# Mutating a minibinder against UPF0201 protein HYG87_01205

A lysine on one of the target's helices stands out at this site, hydrogen bonding to the backbone near the binder's C-terminus. The target is UPF0201 protein HYG87_01205 from Methanobacterium, and the binder is a helical miniprotein of 66 residues. Every structure and every effect on binding described here comes from computation, not from experiment.

Target sequence: MQCSLKVYTRVNPTEDPEKVKKAITNIFKPGEMEIGSSNITLHAGIDSLLKLKEDLEQRKIRSCARSVMKVQGNKISFMLSKQAALVDVVNLLESDSPLGELEVEITTSDVEGLLNWLAPDIEDDY

Starting binder: SKEKRRELRELFRQVLKDDPELDGKFKSKKEKEKYIDDFIDIVEKQPPKSNEQYKQDFKLDLMFFN

Folding the sequences together gives this model.
């Protein structure tokens, strides 16, 4: 299965760019990072989603994640708390954060296949 | 407005005065006041909030300072 992962976040003037980078890499395995003057973008493939997949399972939030993730065409979109990510916690946001968020976009030709792999919408922990 | 901005400055100064650990993140008064003004620039672009929410946001943003 192939996908293109993009993680975007702004770097506010109050923020240390190295800490913003850490928030991204705590959740997503390293990929190609573009560090601009006011933002950071990660570009990666499916391998960078493995930690997120494990974190969603371990926290038993896959059903919640599935409900927050938005699908449009061949894209899956969601947002993560940047503050939670800094302390290695996955916290999916229902709306944008006042101080910024991690904006996650996954492009794939098989949206349902990726969703079922990343965040199965079934209760399998019983 | 200038008046709201002044109120926010005093609010955030008081947060730092009340918490030596947070206040200790700054090496100088100049650095502290610059951070406060930069943070106010961010939140002024958002809908108005309660003072308690402003304080919580300020403390959370400090997690990313230096």
């Amino acid at each position: 299965m192939q996908c293109s992962l993009k993680v975007y976040t702004r770097v506010n003037p109050t923020e240390d760019p190295e800490k913003v980078k850490k928030a991204i890499t705590n959740i997503f395995k390293p990929g190609e990072m573009e560090i601009g003057s006011s933002n950071i973008t990660l570009h990666a493939g499916i391998d960078s989603l493995l930690k997120l997949k494990e974190d969603l399972e371990q926290r038993k939030i896959r059903s919640c994640a599935r409900s927050v993730m938005k699908v449009q065409g061949n894209k899956i979109s969601f947002m993560l708390s940047k503050q939670a990510a800094l302390v290695d916690v996955v916290n999916l946001l229902e709306s944008d954060s006042p101080l910024g968020e991690l904006e996650v976009e996954i492009t794939t030709s098989d949206v349902e296949g990726l969703l079922n792999w990343l965040a199965p919408d079934i209760e399998d922990d019983y | 407005s200038k008046e709201k901005r002044r109120e926010l400055r005093e609010l955030f100064r008081q947060v730092l005065k009340d918490d030596p650990e947070l206040d200790g993140k700054f090496k100088s008064k100049k650095e502290k006041e610059k951070y406060i003004d930069d943070f106010i620039d961010i939140v002024e672009k958002q809908p108005p909030k309660s003072n308690e929410q402003y304080k919580q946001d300020f403390k959370l943003d400090l997690m990313f300072f230096n």

At the start, the binder's F64 lies among target residues E15, K19, V20, A23, K82, Q83 and L86. Binder helix 3 runs along two target loops, one carrying N12, P13 and T14, the other P98 and L99.

## Trial 1: F65W

F65W, in the binder's C-terminal loop, is predicted to leave binding about the same. The backbone hydrogen bond to target K19 persists, the larger ring reaches target T14, and binder K25 no longer sits near the like charge of K19. These changes look favorable but bring no clear gain, so the starting design remains the running best.

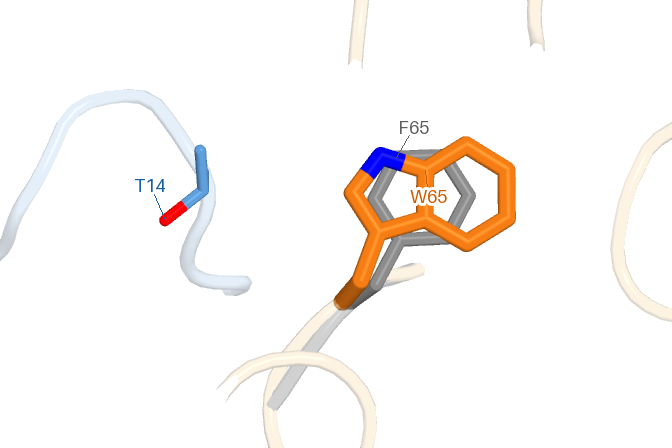
F65W beside target T14, with the old side chain in gray, the new one in orange and the target's residues in blue. Only one of the repeated predictions is pictured each time, with dashes for its possible hydrogen bonds; the text goes by what most predictions agree on, which may be fewer bonds.

## Trial 2: M63Q

In binder helix 4, M63Q is expected to hurt. Glutamine keeps the backbone hydrogen bond to target K19 but gives up methionine's contact with target L86. A polar amide is probably a poorer partner for that leucine, and M63 stays.

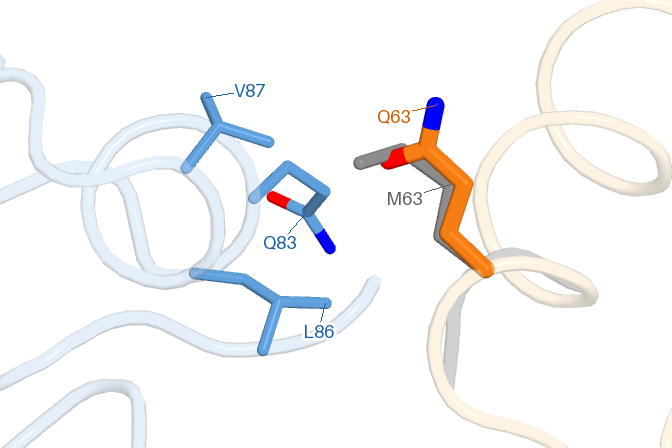
M63Q with target Q83, L86 and V87.

## Trial 3: L60Y

L60Y, also in helix 4, is predicted to diminish binding. Leucine only grazes target Q83, and the tyrosine variant cannot be placed reliably. The ring may be too bulky here, though the contacts do not establish a cause. L60 is retained.

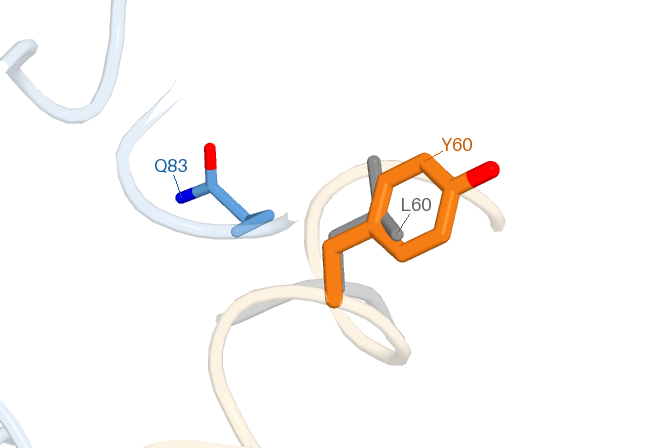
L60Y next to target Q83.

## Trial 4: Y35N

The helix 3 mutation Y35N is expected to hurt badly. Tyrosine rests against target T14, whereas the asparagine variant has no dependable bound arrangement. A short amide probably cannot replace the ring's broad surface, so the running best keeps Y35.

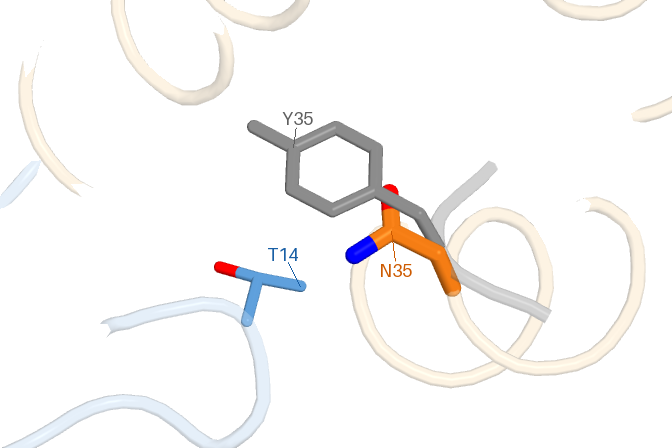
Y35N with target T14.

## Trial 5: I42L

Predicted binding is essentially unchanged by I42L in helix 3. Leucine lies against target N12 just as isoleucine does, suggesting that either branching pattern fits. With no clear gain, the mutation is set aside.

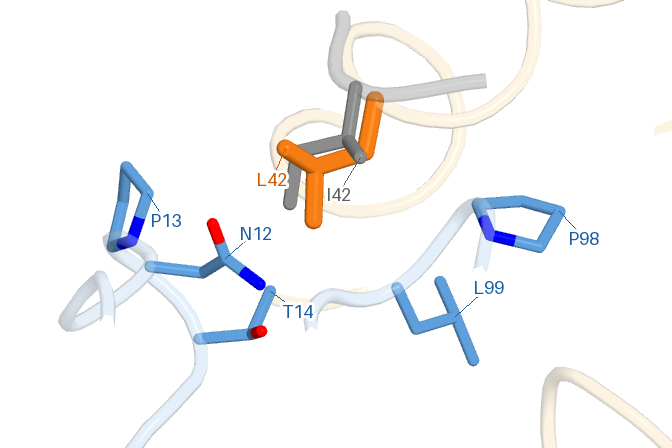
I42L among target N12, P13, T14, P98 and L99.

## Trial 6: N66H

At the binder's last residue, N66H is expected neither to help nor to hurt. Both side chains merely brush target D16 and K19. Binder M63 picks up a contact with target Q83, without evident benefit, and N66 stays.

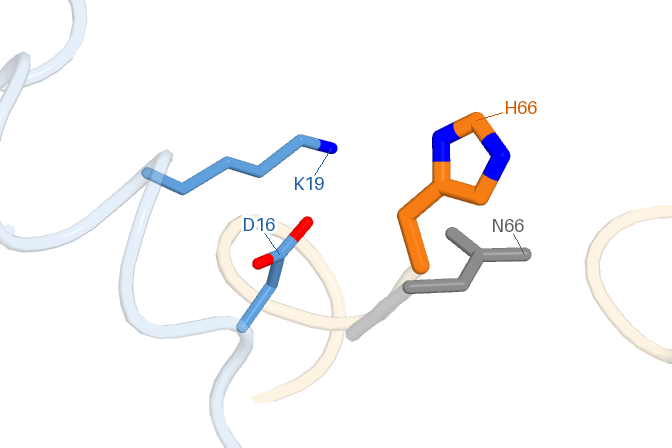
N66H near target D16 and K19.

## Trial 7: K2R

K2R, in binder helix 1, makes little difference to predicted binding. Neither residue keeps a lasting contact with the target, and both are positive, which likely explains the neutral result. The starting design is still the running best.

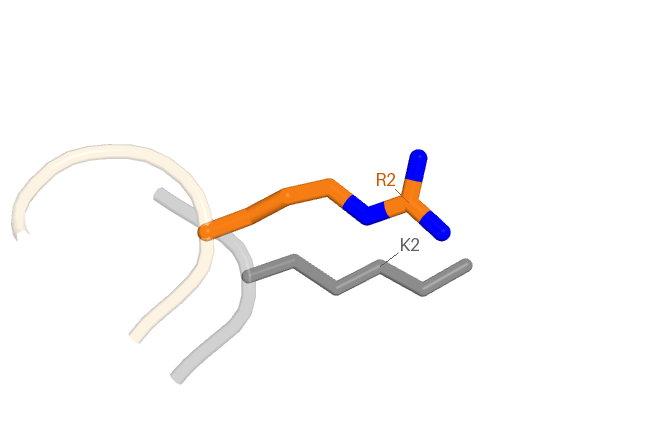
K2R, with no target residue near enough to be shown.

## Trial 8: I42G

I42G is predicted to diminish binding sharply and is discarded. Glycine removes the side chain that meets target N12, and the binder's placement becomes uncertain. Since leucine is tolerated, this position seems to need aliphatic bulk. Glycine's flexibility may also loosen helix 3.

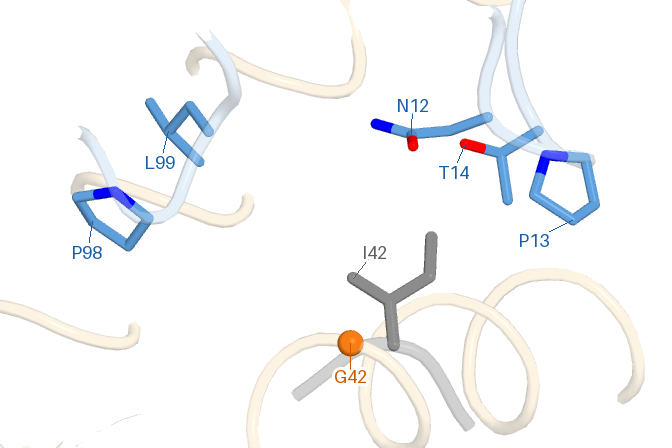
I42G with target N12, P13, T14, P98 and L99.

## Trial 9: Y35K

Y35K is expected to hurt severely, so tyrosine remains. The ring that lies on target T14 is gone, and no trustworthy model of the complex emerges. Both a short polar residue and a long charged one fare poorly here, which points to a need for the ring's shape or hydrophobic surface.

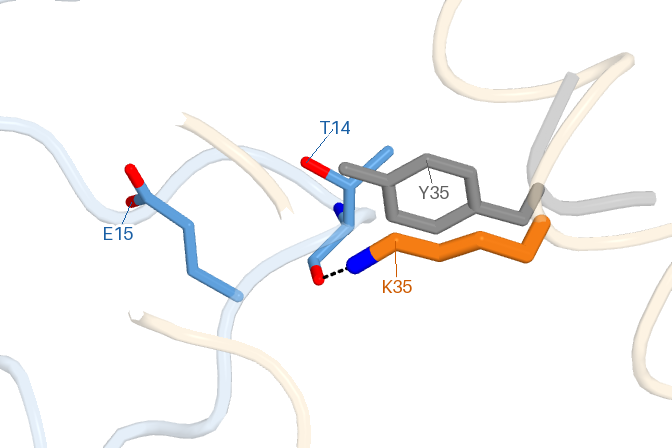
Y35K beside target T14 and E15.

## Trial 10: D57E

D57E, in helix 4, is predicted to boost binding. Aspartate hardly reaches target L99, while glutamate settles against target P98. The charge is the same, so the gain probably comes from the reach of one extra methylene. This variant becomes the running best.

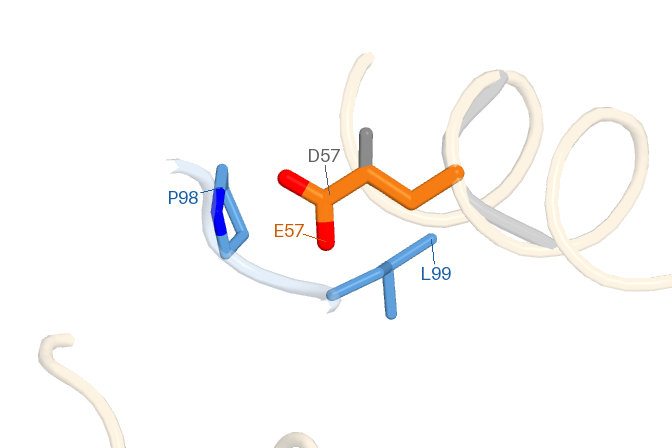
D57E with target P98 and L99.

## Trial 11: E57M

At the same position, E57M is expected to help further. Methionine keeps glutamate's contact with target P98 and adds target L99. A flexible, nonpolar chain plausibly suits proline and leucine better than a carboxylate, which is costly to remove from water. M57 is carried forward.

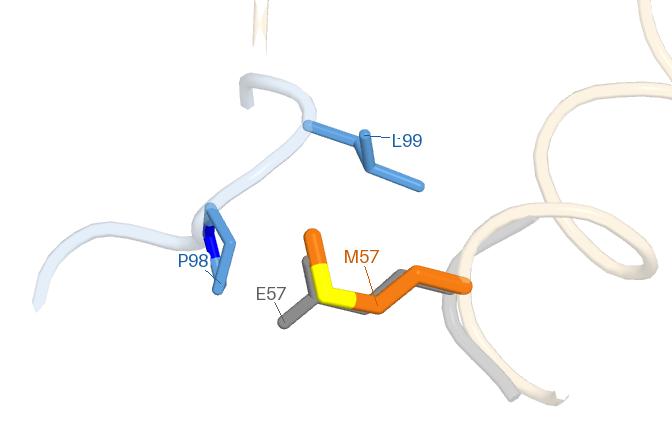
E57M beside target P98 and L99.

## Trial 12: F65H

F65H is predicted to diminish binding, and F65 stays. The backbone hydrogen bond to target K19 survives, but neighboring binder F64 loses touch with target A23. Given that tryptophan is tolerated, a smaller, more polar ring may support this end of the binder less well.

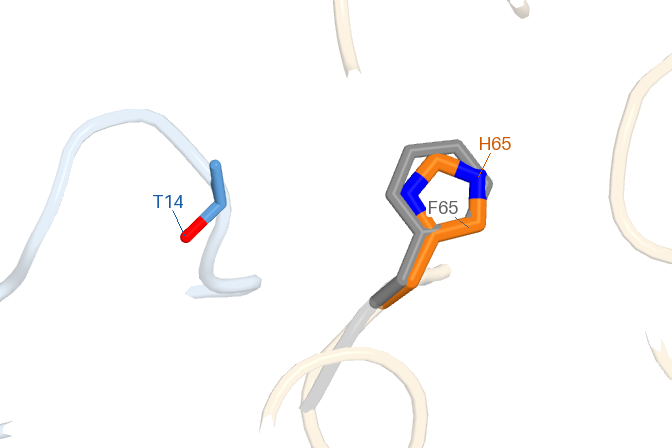
F65H near target T14.

## Trial 13: D61E

The helix 4 mutation D61E is expected to help. Like aspartate, glutamate hydrogen bonds to target T14 and sits near the negative charge of target E15, but it also nestles against T14, E15 and L99 of the target. The added length seems to improve the fit while preserving the hydrogen bond. E61 joins M57 in the running best.

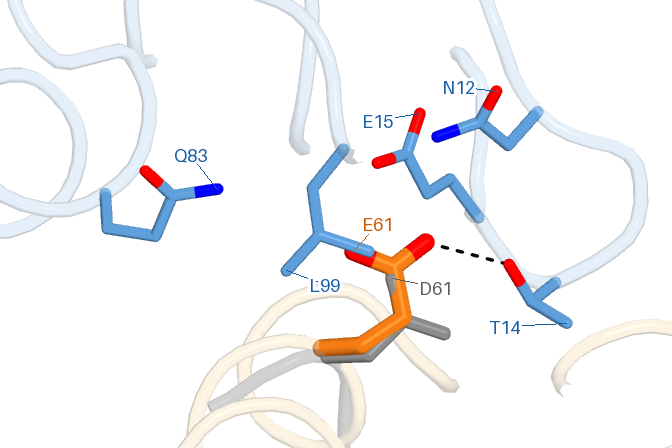
D61E among target N12, T14, E15, Q83 and L99.

## Trial 14: E61K

Reversing that charge with E61K is predicted to diminish binding greatly. Lysine might seem a natural partner for target E15, yet the variant cannot be positioned with confidence. Its side chain cannot accept a hydrogen bond from target T14 as either acid can, which may matter more than charge pairing. E61 is kept.

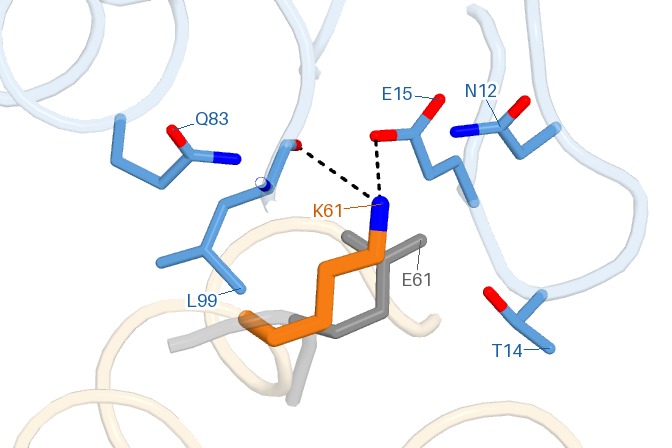
E61K with target N12, T14, E15, Q83 and L99.

## Trial 15: F64R

F64R, at the end of helix 4, is expected to hurt a great deal. Phenylalanine fits among target E15, K19, V20, K82, Q83 and L86, and its backbone hydrogen bonds to that of target D16. With arginine, the bound geometry is unresolved. A partly hydrophobic pocket flanked by lysines likely disfavors a positive side chain, so F64 remains.

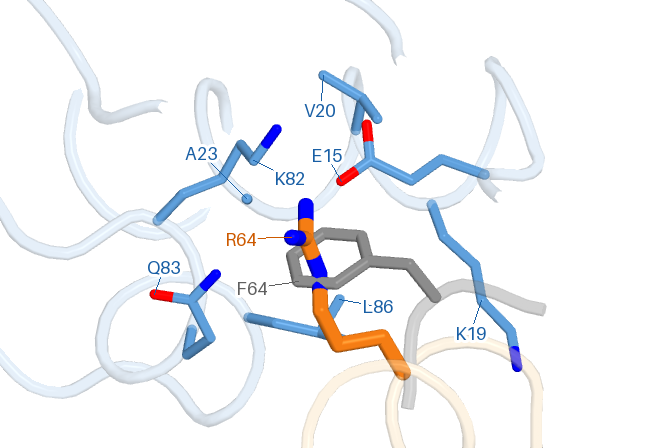
F64R laid onto the earlier design's pose, with target E15, K19, V20, A23, K82, Q83 and L86.

## Trial 16: D38F

In helix 3, D38F is predicted to diminish binding and is not adopted. Aspartate and phenylalanine both lean on target P13, so the contacts leave the loss unexplained.

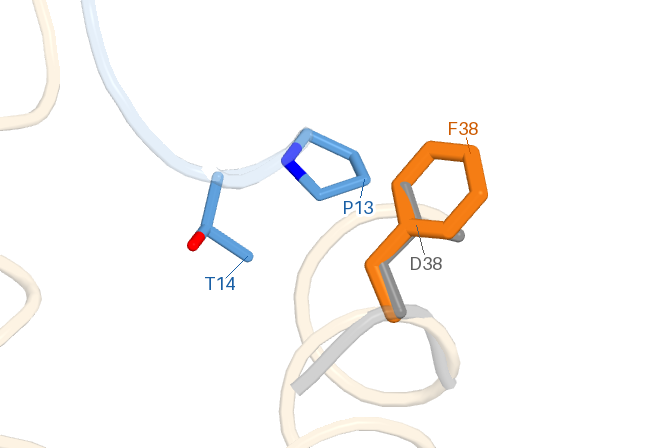
D38F next to target P13 and T14.

## The resulting design

The overall best design carries D57M, reached by way of glutamate, and D61E. It is predicted to bind far better than the start, and its interface is modelled with confidence.

Final binder: SKEKRRELRELFRQVLKDDPELDGKFKSKKEKEKYIDDFIDIVEKQPPKSNEQYKQMFKLELMFFN

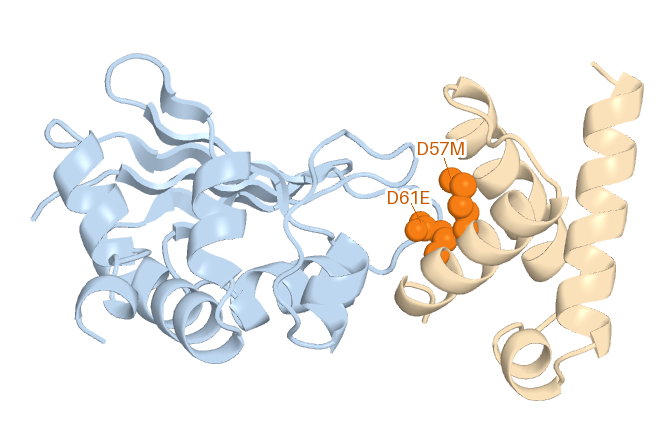
The whole final complex, with the target in pale blue, the binder in pale orange and the side chains that differ from the start as orange spheres.

## What this target wants from a binder

The predictions favor a binder whose helix 4 places phenylalanine at position 64 in the pocket by target V20 and L86, with methionine at 63 against L86. On the same helix they favor extra reach: methionine at 57 to cover target P98 and L99, and glutamate at 61 to hydrogen bond to target T14 and fill the space around it.

On helix 3, they favor tyrosine at 35 against target T14, isoleucine or leucine at 42 against target N12, and aspartate over phenylalanine at 38. Binder F39 and Q46 also meet target L99 and P98, respectively, but their preferences are untested. Position 65 accepts phenylalanine or tryptophan.

The mutations to avoid most, by these predictions, are lysine at 61, arginine at 64, glycine at 42, and asparagine or lysine at 35. Glutamine at 63, histidine at 65 and tyrosine at 60 carry smaller expected costs.